# A nanobody on a START-like domain

The surface this nanobody covers belongs to a START-like domain-containing protein. It spans a helical stretch and neighboring strands and loops, where charged side chains lie among isoleucines and tryptophans.

Target sequence: MKKQQLIIEHELKCNSPNIIWDLLSTDSGLTRWLADDVKQQGDKLTFTWGEVWKHHEIRTATIVKNIKLKCIRIKWDDEEGTDSYFELRLEKGHITNDYVLTIIDFAWEDELESIRAIWNDNLTRLRLTCGI

Starting nanobody: QLQLVESGGGLVQAGGSMRLSCAASGSISNSLIGWHRQAPGKQRELVAWIFLDDANYEDSVKGRFTISRDNTKNTVYLQMNSLKVEDTAVYYCARIVFGFWVADYWGQGTQVTVSS

In silico complex, binder last:
């Protein structure tokens, strides 16, 4: 079985690429929209969601690509040895001059709609919480 | 589309035992599966979950309930021992999207009634 690629493009209403990049590439930035908590130690990230019976869902990852103001690629540690990752890309739109966030993720075929819905919820959180 | 079908519920006296089954229409070997229950007038609550070999339980059922999986049958079980009247509920199995604690497929439920 092989995961399928998922691509989401989202226009941003912020003209400051440094503000946007901080939200995409730092643990404090990611904590504001992508997870309930993100902690970075070296190239390792620890993502935490929710609380179920005083247990949090915790997932660890490694930063495998980080090009300032361009992209950050993150590999889940539990998917080591596979082609799966997720990536956040920042580009300036050719036509509108708005910045565009491109999200690349991978999911099983029967999870694609669920994962897309979760990303859309995260993007709503980005807009409402961070103003972009 | 993944389908989940619960079975094994019914009437049991307090102190008794019962095993619930959750049969999946496809592979669930890499899925986070939870057993949930909804008592009359209460919200649905997670009771136990299993992912790979890792199982976890709500405090009130620890030591009494055991969640397990048979990947060759695409089935998840909930063994319930030392049942109490307060365990009376409709029991549901669900697939929980890993990393988000959100269920995306639910079974229809099976009634468990514990009488004193």

The structures and all effects on binding come from computation, not experiment. Each step mutates the incumbent, the best design so far, and is compared with it. Numbering is sequential along each chain rather than by an antibody scheme.

## Around the three binding loops

What do N30L in CDR1 and F100W in CDR3 do together?

Prediction: The variant ranks lower. It trades a polar amide for a hydrophobic side chain and enlarges an aromatic ring. Neither it nor the starting design can be placed reliably on the target, so contacts cannot explain the result.

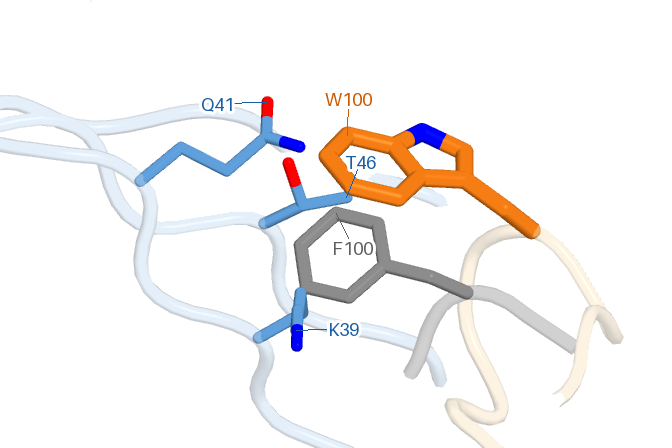
F100W near target Lys39, Gln41 and Thr46, with the old binder laid onto the new pose (old side chain gray, new orange, target residues blue). The close-ups each come from a single predicted structure, whose polar contacts are dashed; only those that persist from model to model count as bonds in the text.

What follows from reversing a CDR2 charge with E58R?

Prediction: The mutation is predicted to weaken binding. A long, positive arginine replaces a negative glutamate, but the binding geometry is too uncertain to name a partner for either.

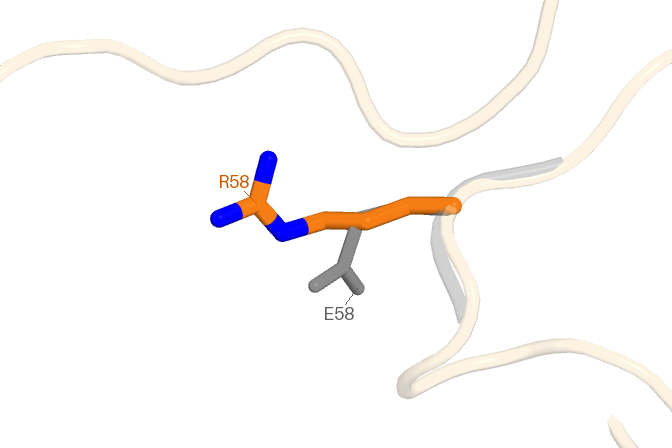
E58R, with the old binder laid onto the new pose and no target residue close enough to draw.

How does N56S, also in CDR2, fare?

Prediction: It ranks lower. Serine is polar like asparagine but has less reach. Without a dependable pose, the cause stays open.

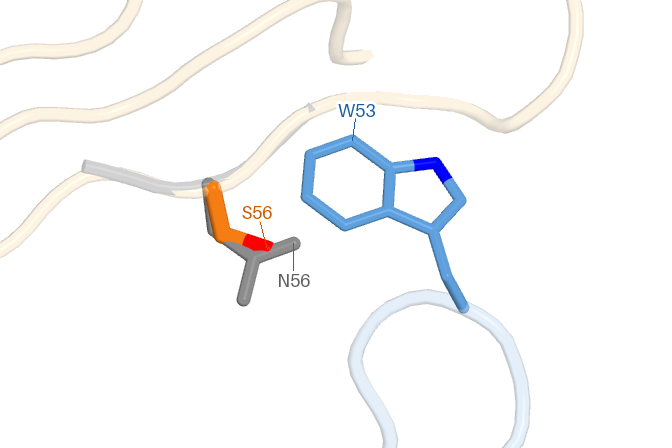
N56S near target Trp53, with the old binder laid onto the new pose.

What if F98P puts a proline in CDR3?

Prediction: Weaker binding is expected, and the starting design remains the incumbent. Proline removes the aromatic ring and restricts the backbone, though the uncertain model cannot show whether either matters.

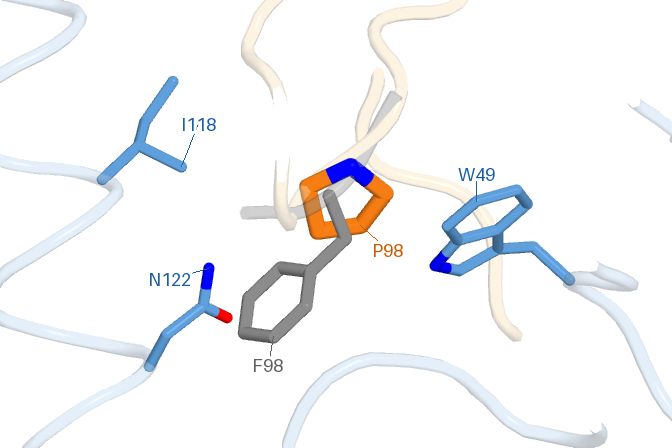
F98P near target Trp49, Ile118 and Asn122, with the old binder laid onto the new pose.

## CDR3 between helix and strands

What comes of pairing V97L with F98K in CDR3?

Prediction: The pair ranks higher, and both mutations are carried forward. The nanobody now takes a well-defined position. Its Leu97 rests against Glu111, Ser114 and Ile118 of the target helix, while its Lys98 lies against target Glu57 and forms a salt bridge with it. A longer aliphatic side chain and a positive charge plausibly suit this partly hydrophobic, partly acidic surface, but neither mutation can be credited alone.

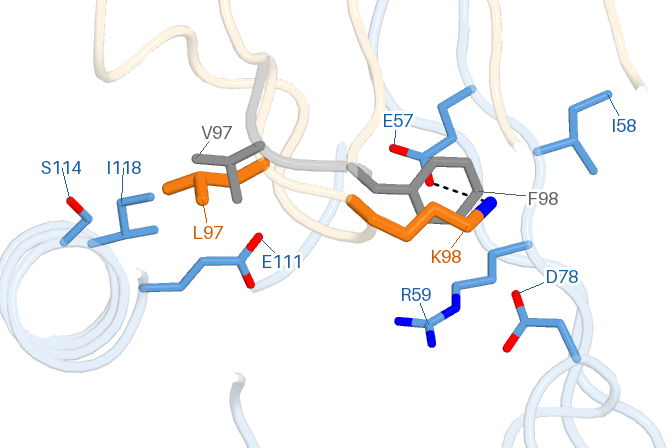
V97L and F98K with target Glu57, Ile58, Arg59, Asp78, Glu111, Ser114 and Ile118.

How does the same loop respond to R95S and L97W?

Prediction: The variant ranks far lower. In the incumbent, Arg95 makes a salt bridge with target Asp110 and Leu97 fits against the helix, whereas the variant has no reliable placement. Serine cannot supply the charge, and tryptophan may be too bulky. Either or both could account for the drop.

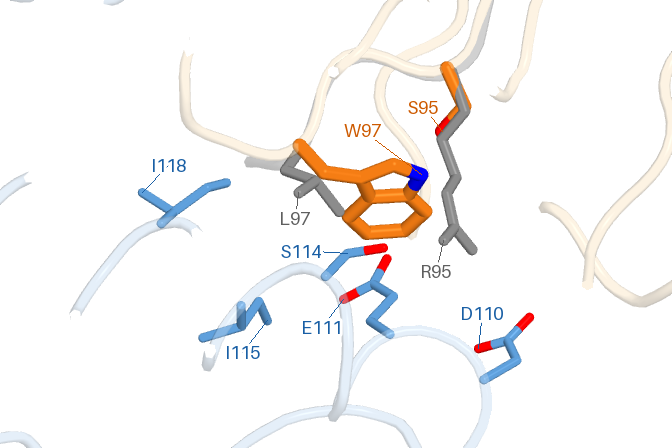
R95S and L97W, laid onto the earlier design's pose, with target Asp110, Glu111, Ser114, Ile115 and Ile118.

What happens when G99I adds a side chain in CDR3?

Prediction: Binding is predicted to weaken greatly. The backbone of binder Gly99 hydrogen-bonds to target Glu57, but with isoleucine the complex is no longer well defined. A branched, nonpolar side chain may fit poorly here or disturb the shape of the loop.

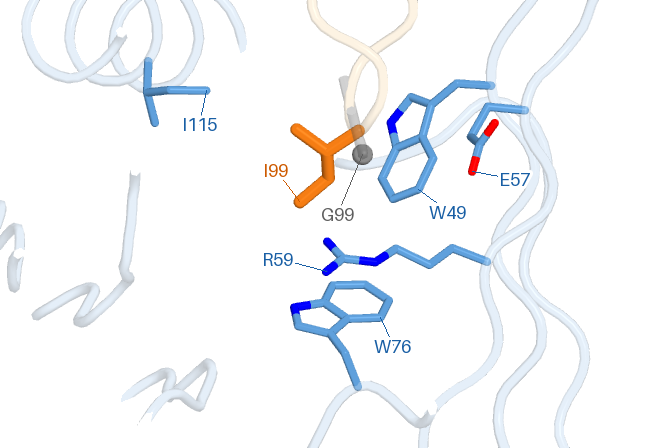
G99I with target Trp49, Glu57, Arg59, Trp76 and Ile115.

What happens with G99N at the same position?

Prediction: This design ranks higher and becomes the incumbent. In place of glycine's bond to target Glu57, Asn99 hydrogen-bonds to target Asp105 and the backbone of Phe106, and rests on Ile115. Since isoleucine is similar in size, the gain probably comes from the amide finding polar partners.

Other contacts rearrange too. Binder Leu97 reaches target Ile115, binder Leu46 meets target Glu57, and binder Glu45 forms a salt bridge with target Lys54. Target His55 loses its contacts with binder Leu46 and Trp49.

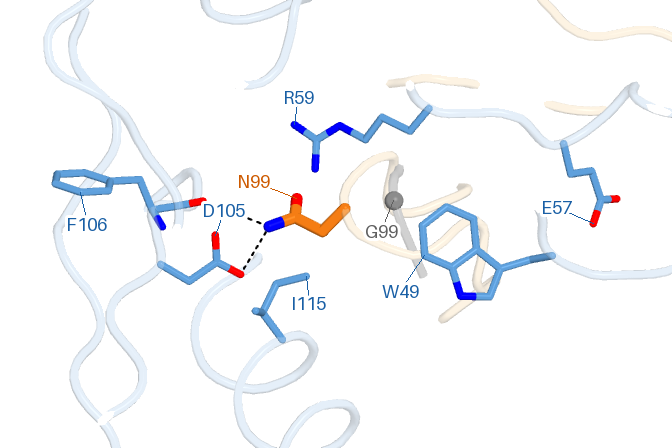
G99N with target Trp49, Glu57, Arg59, Asp105, Phe106 and Ile115.

What is the effect of removing a CDR3 side chain with W101G?

Prediction: The variant ranks lower. Binder Trp101 lies against Trp49, Glu57 and Ile58 on the target's strands and hydrogen-bonds to the Ile58 backbone. Glycine only grazes target Trp49, Trp53 and Glu57. The nanobody shifts, so that its Leu46 leaves target Glu57 and its Asn30 gains a backbone hydrogen bond to target Trp108, apparently too little to make up for the missing rings.

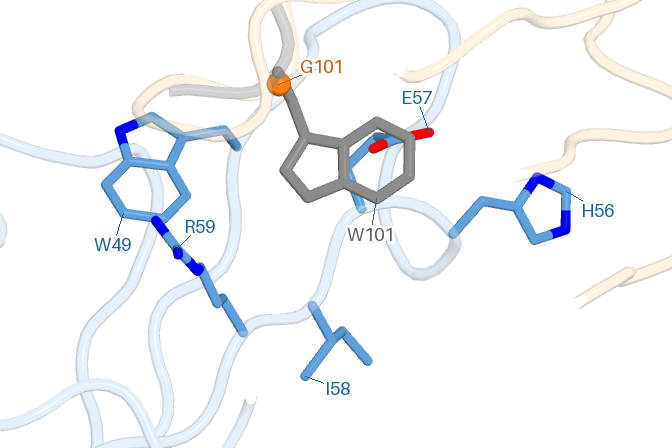
W101G with target Trp49, His56, Glu57, Ile58 and Arg59.

And W101F, which keeps an aromatic ring there?

Prediction: This too is predicted to weaken binding, so Trp101 stays. Phenylalanine touches only target Glu57 and has no ring NH to donate a hydrogen bond. Binder Glu45 and Leu46 also lose their contacts with target Lys54 and Glu57. Both replacements suggest that the site favors tryptophan's broad surface, and perhaps its NH.

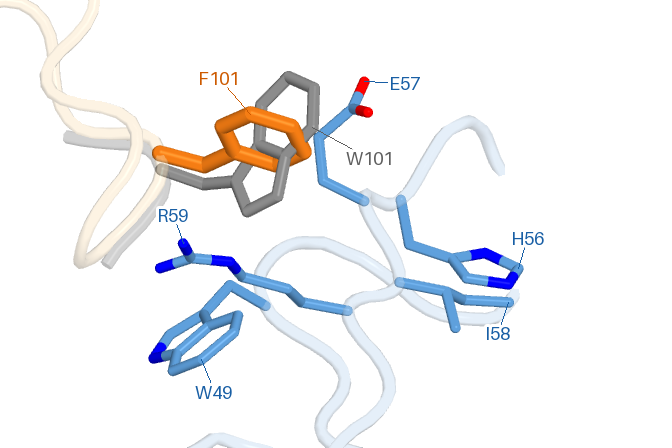
W101F with target Trp49, His56, Glu57, Ile58 and Arg59.

Where does E58T in CDR2, combined with N99I in CDR3, rank?

Prediction: It ranks far lower than the incumbent. Binder Thr58 touches target His56 just as glutamate does, and binder Trp49 gains a contact there too. Ile99 leans on target Trp76, giving up asparagine's hydrogen bonds and its contact with target Ile115. These losses and the G99I result point toward position 99, although this step cannot separate the two mutations.

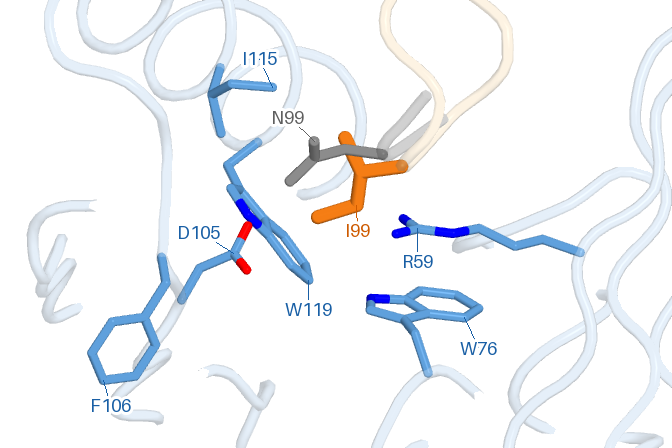
N99I with target Arg59, Trp76, Asp105, Phe106, Ile115 and Trp119.

What do L97F and F100M do on the helix-facing side of CDR3?

Prediction: Together they are expected to weaken binding sharply. The incumbent's Leu97 sits against target Glu111, Ser114 and Ile115, and its Phe100 against target Ile118 and Trp119. The variant cannot be positioned with confidence. Both new residues are hydrophobic, which suggests that shape matters at one or both positions.

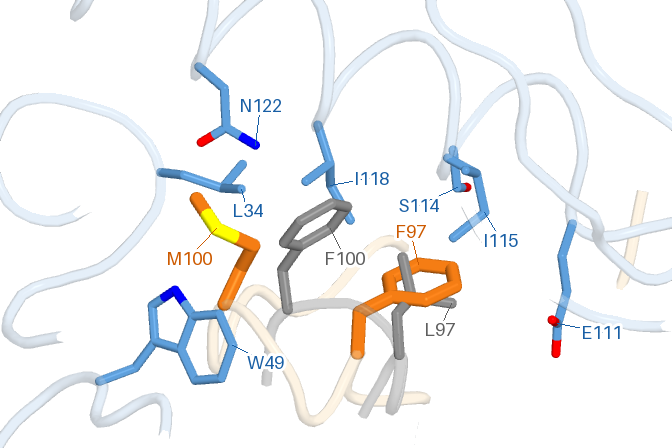
L97F and F100M with target Leu34, Trp49, Glu111, Ser114, Ile115, Ile118 and Asn122.

## CDR2 and the rim of the interface

How does shortening an acidic side chain with E58D affect the design?

Prediction: The ranking is essentially unchanged, and the incumbent keeps Glu58. Aspartate exchanges glutamate's contact with target His56 for a salt bridge with target Lys54. The trade seems about even, perhaps because water competes well for charges at the edge of an interface.

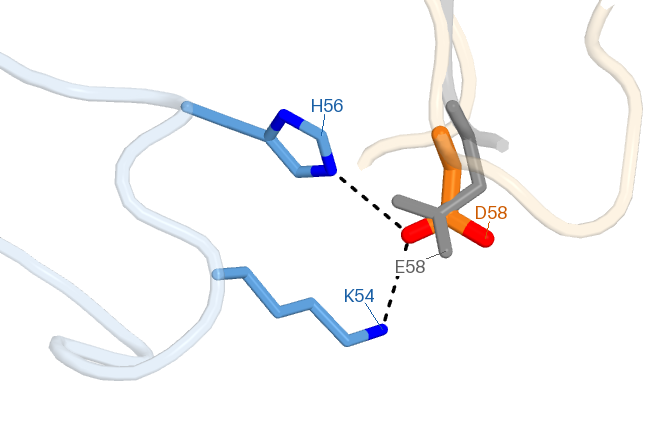
E58D with target Lys54 and His56.

What does adding a hydroxyl through F51Y do?

Prediction: It is predicted to strengthen binding and is carried forward. Binder Phe51 has no consistent partner on the target, whereas Tyr51 hydrogen-bonds to Trp108 in a target loop. Binder Asn30 gains a backbone hydrogen bond to the same residue. Holding this loop from both CDR1 and CDR2 appears to outweigh the contacts that binder Glu45 and Leu46 lose with target Lys54 and Glu57.

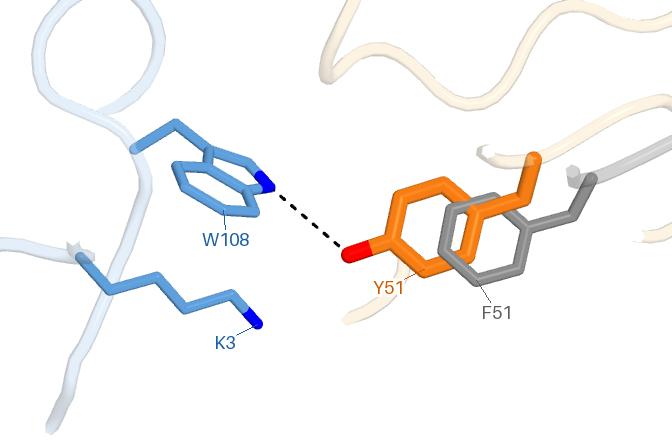
F51Y with target Lys3 and Trp108.

What about W49T, at the nanobody's own Trp49 in CDR2?

Prediction: The variant ranks lower, and tryptophan stays. Neither residue makes lasting contact with the target here, so contacts do not explain the loss. The large ring might help support the nanobody's own loops.

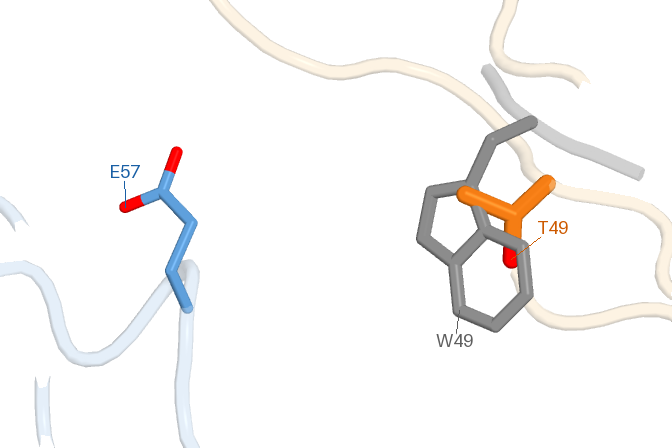
W49T with target Glu57.

## The interface as a whole

The best design carries F51Y, V97L, F98K and G99N. It ranks far higher than the start, and its interface is modelled with confidence.

Final nanobody: QLQLVESGGGLVQAGGSMRLSCAASGSISNSLIGWHRQAPGKQRELVAWIYLDDANYEDSVKGRFTISRDNTKNTVYLQMNSLKVEDTAVYYCARILKNFWVADYWGQGTQVTVSS

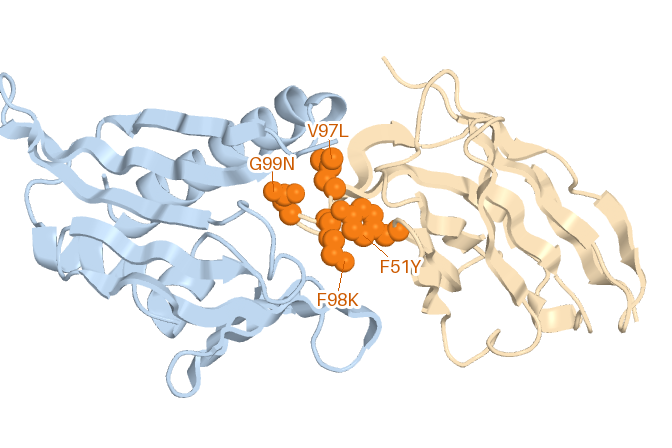
The final complex, with the target pale blue, the binder pale orange and the side chains that differ from the start as orange spheres.

The predictions favor a binder whose CDR3 spans the target's helix and strands. On the helix, they favor an aliphatic Leu97 against target Glu111, Ser114 and Ile115, and an aromatic Phe100 against target Ile115, Ile118 and Trp119. Binder Val102 adds packing against target Ile118, and binder Asp104 a hydrogen bond to target Ser114. On the strands, the broad rings of binder Trp101 cover target Trp49 and Glu57.

Around this packing, the models favor well-matched polar groups. Binder Arg95 forms a salt bridge with target Asp110, and binder Lys98 pairs with target Asp78 in the final complex. Single mutations support an amide at binder position 99, bonding to target Asp105 and the Phe106 backbone, and a tyrosine at 51, which joins binder Asn30 in holding target Trp108.

The predictions argue against isoleucine at binder position 99 and against shrinking the binder's Trp101 or Trp49. More tentatively, because these mutations come only in pairs, they also disfavor aromatic bulk at 97, methionine at 100 and loss of the positive charge at 95.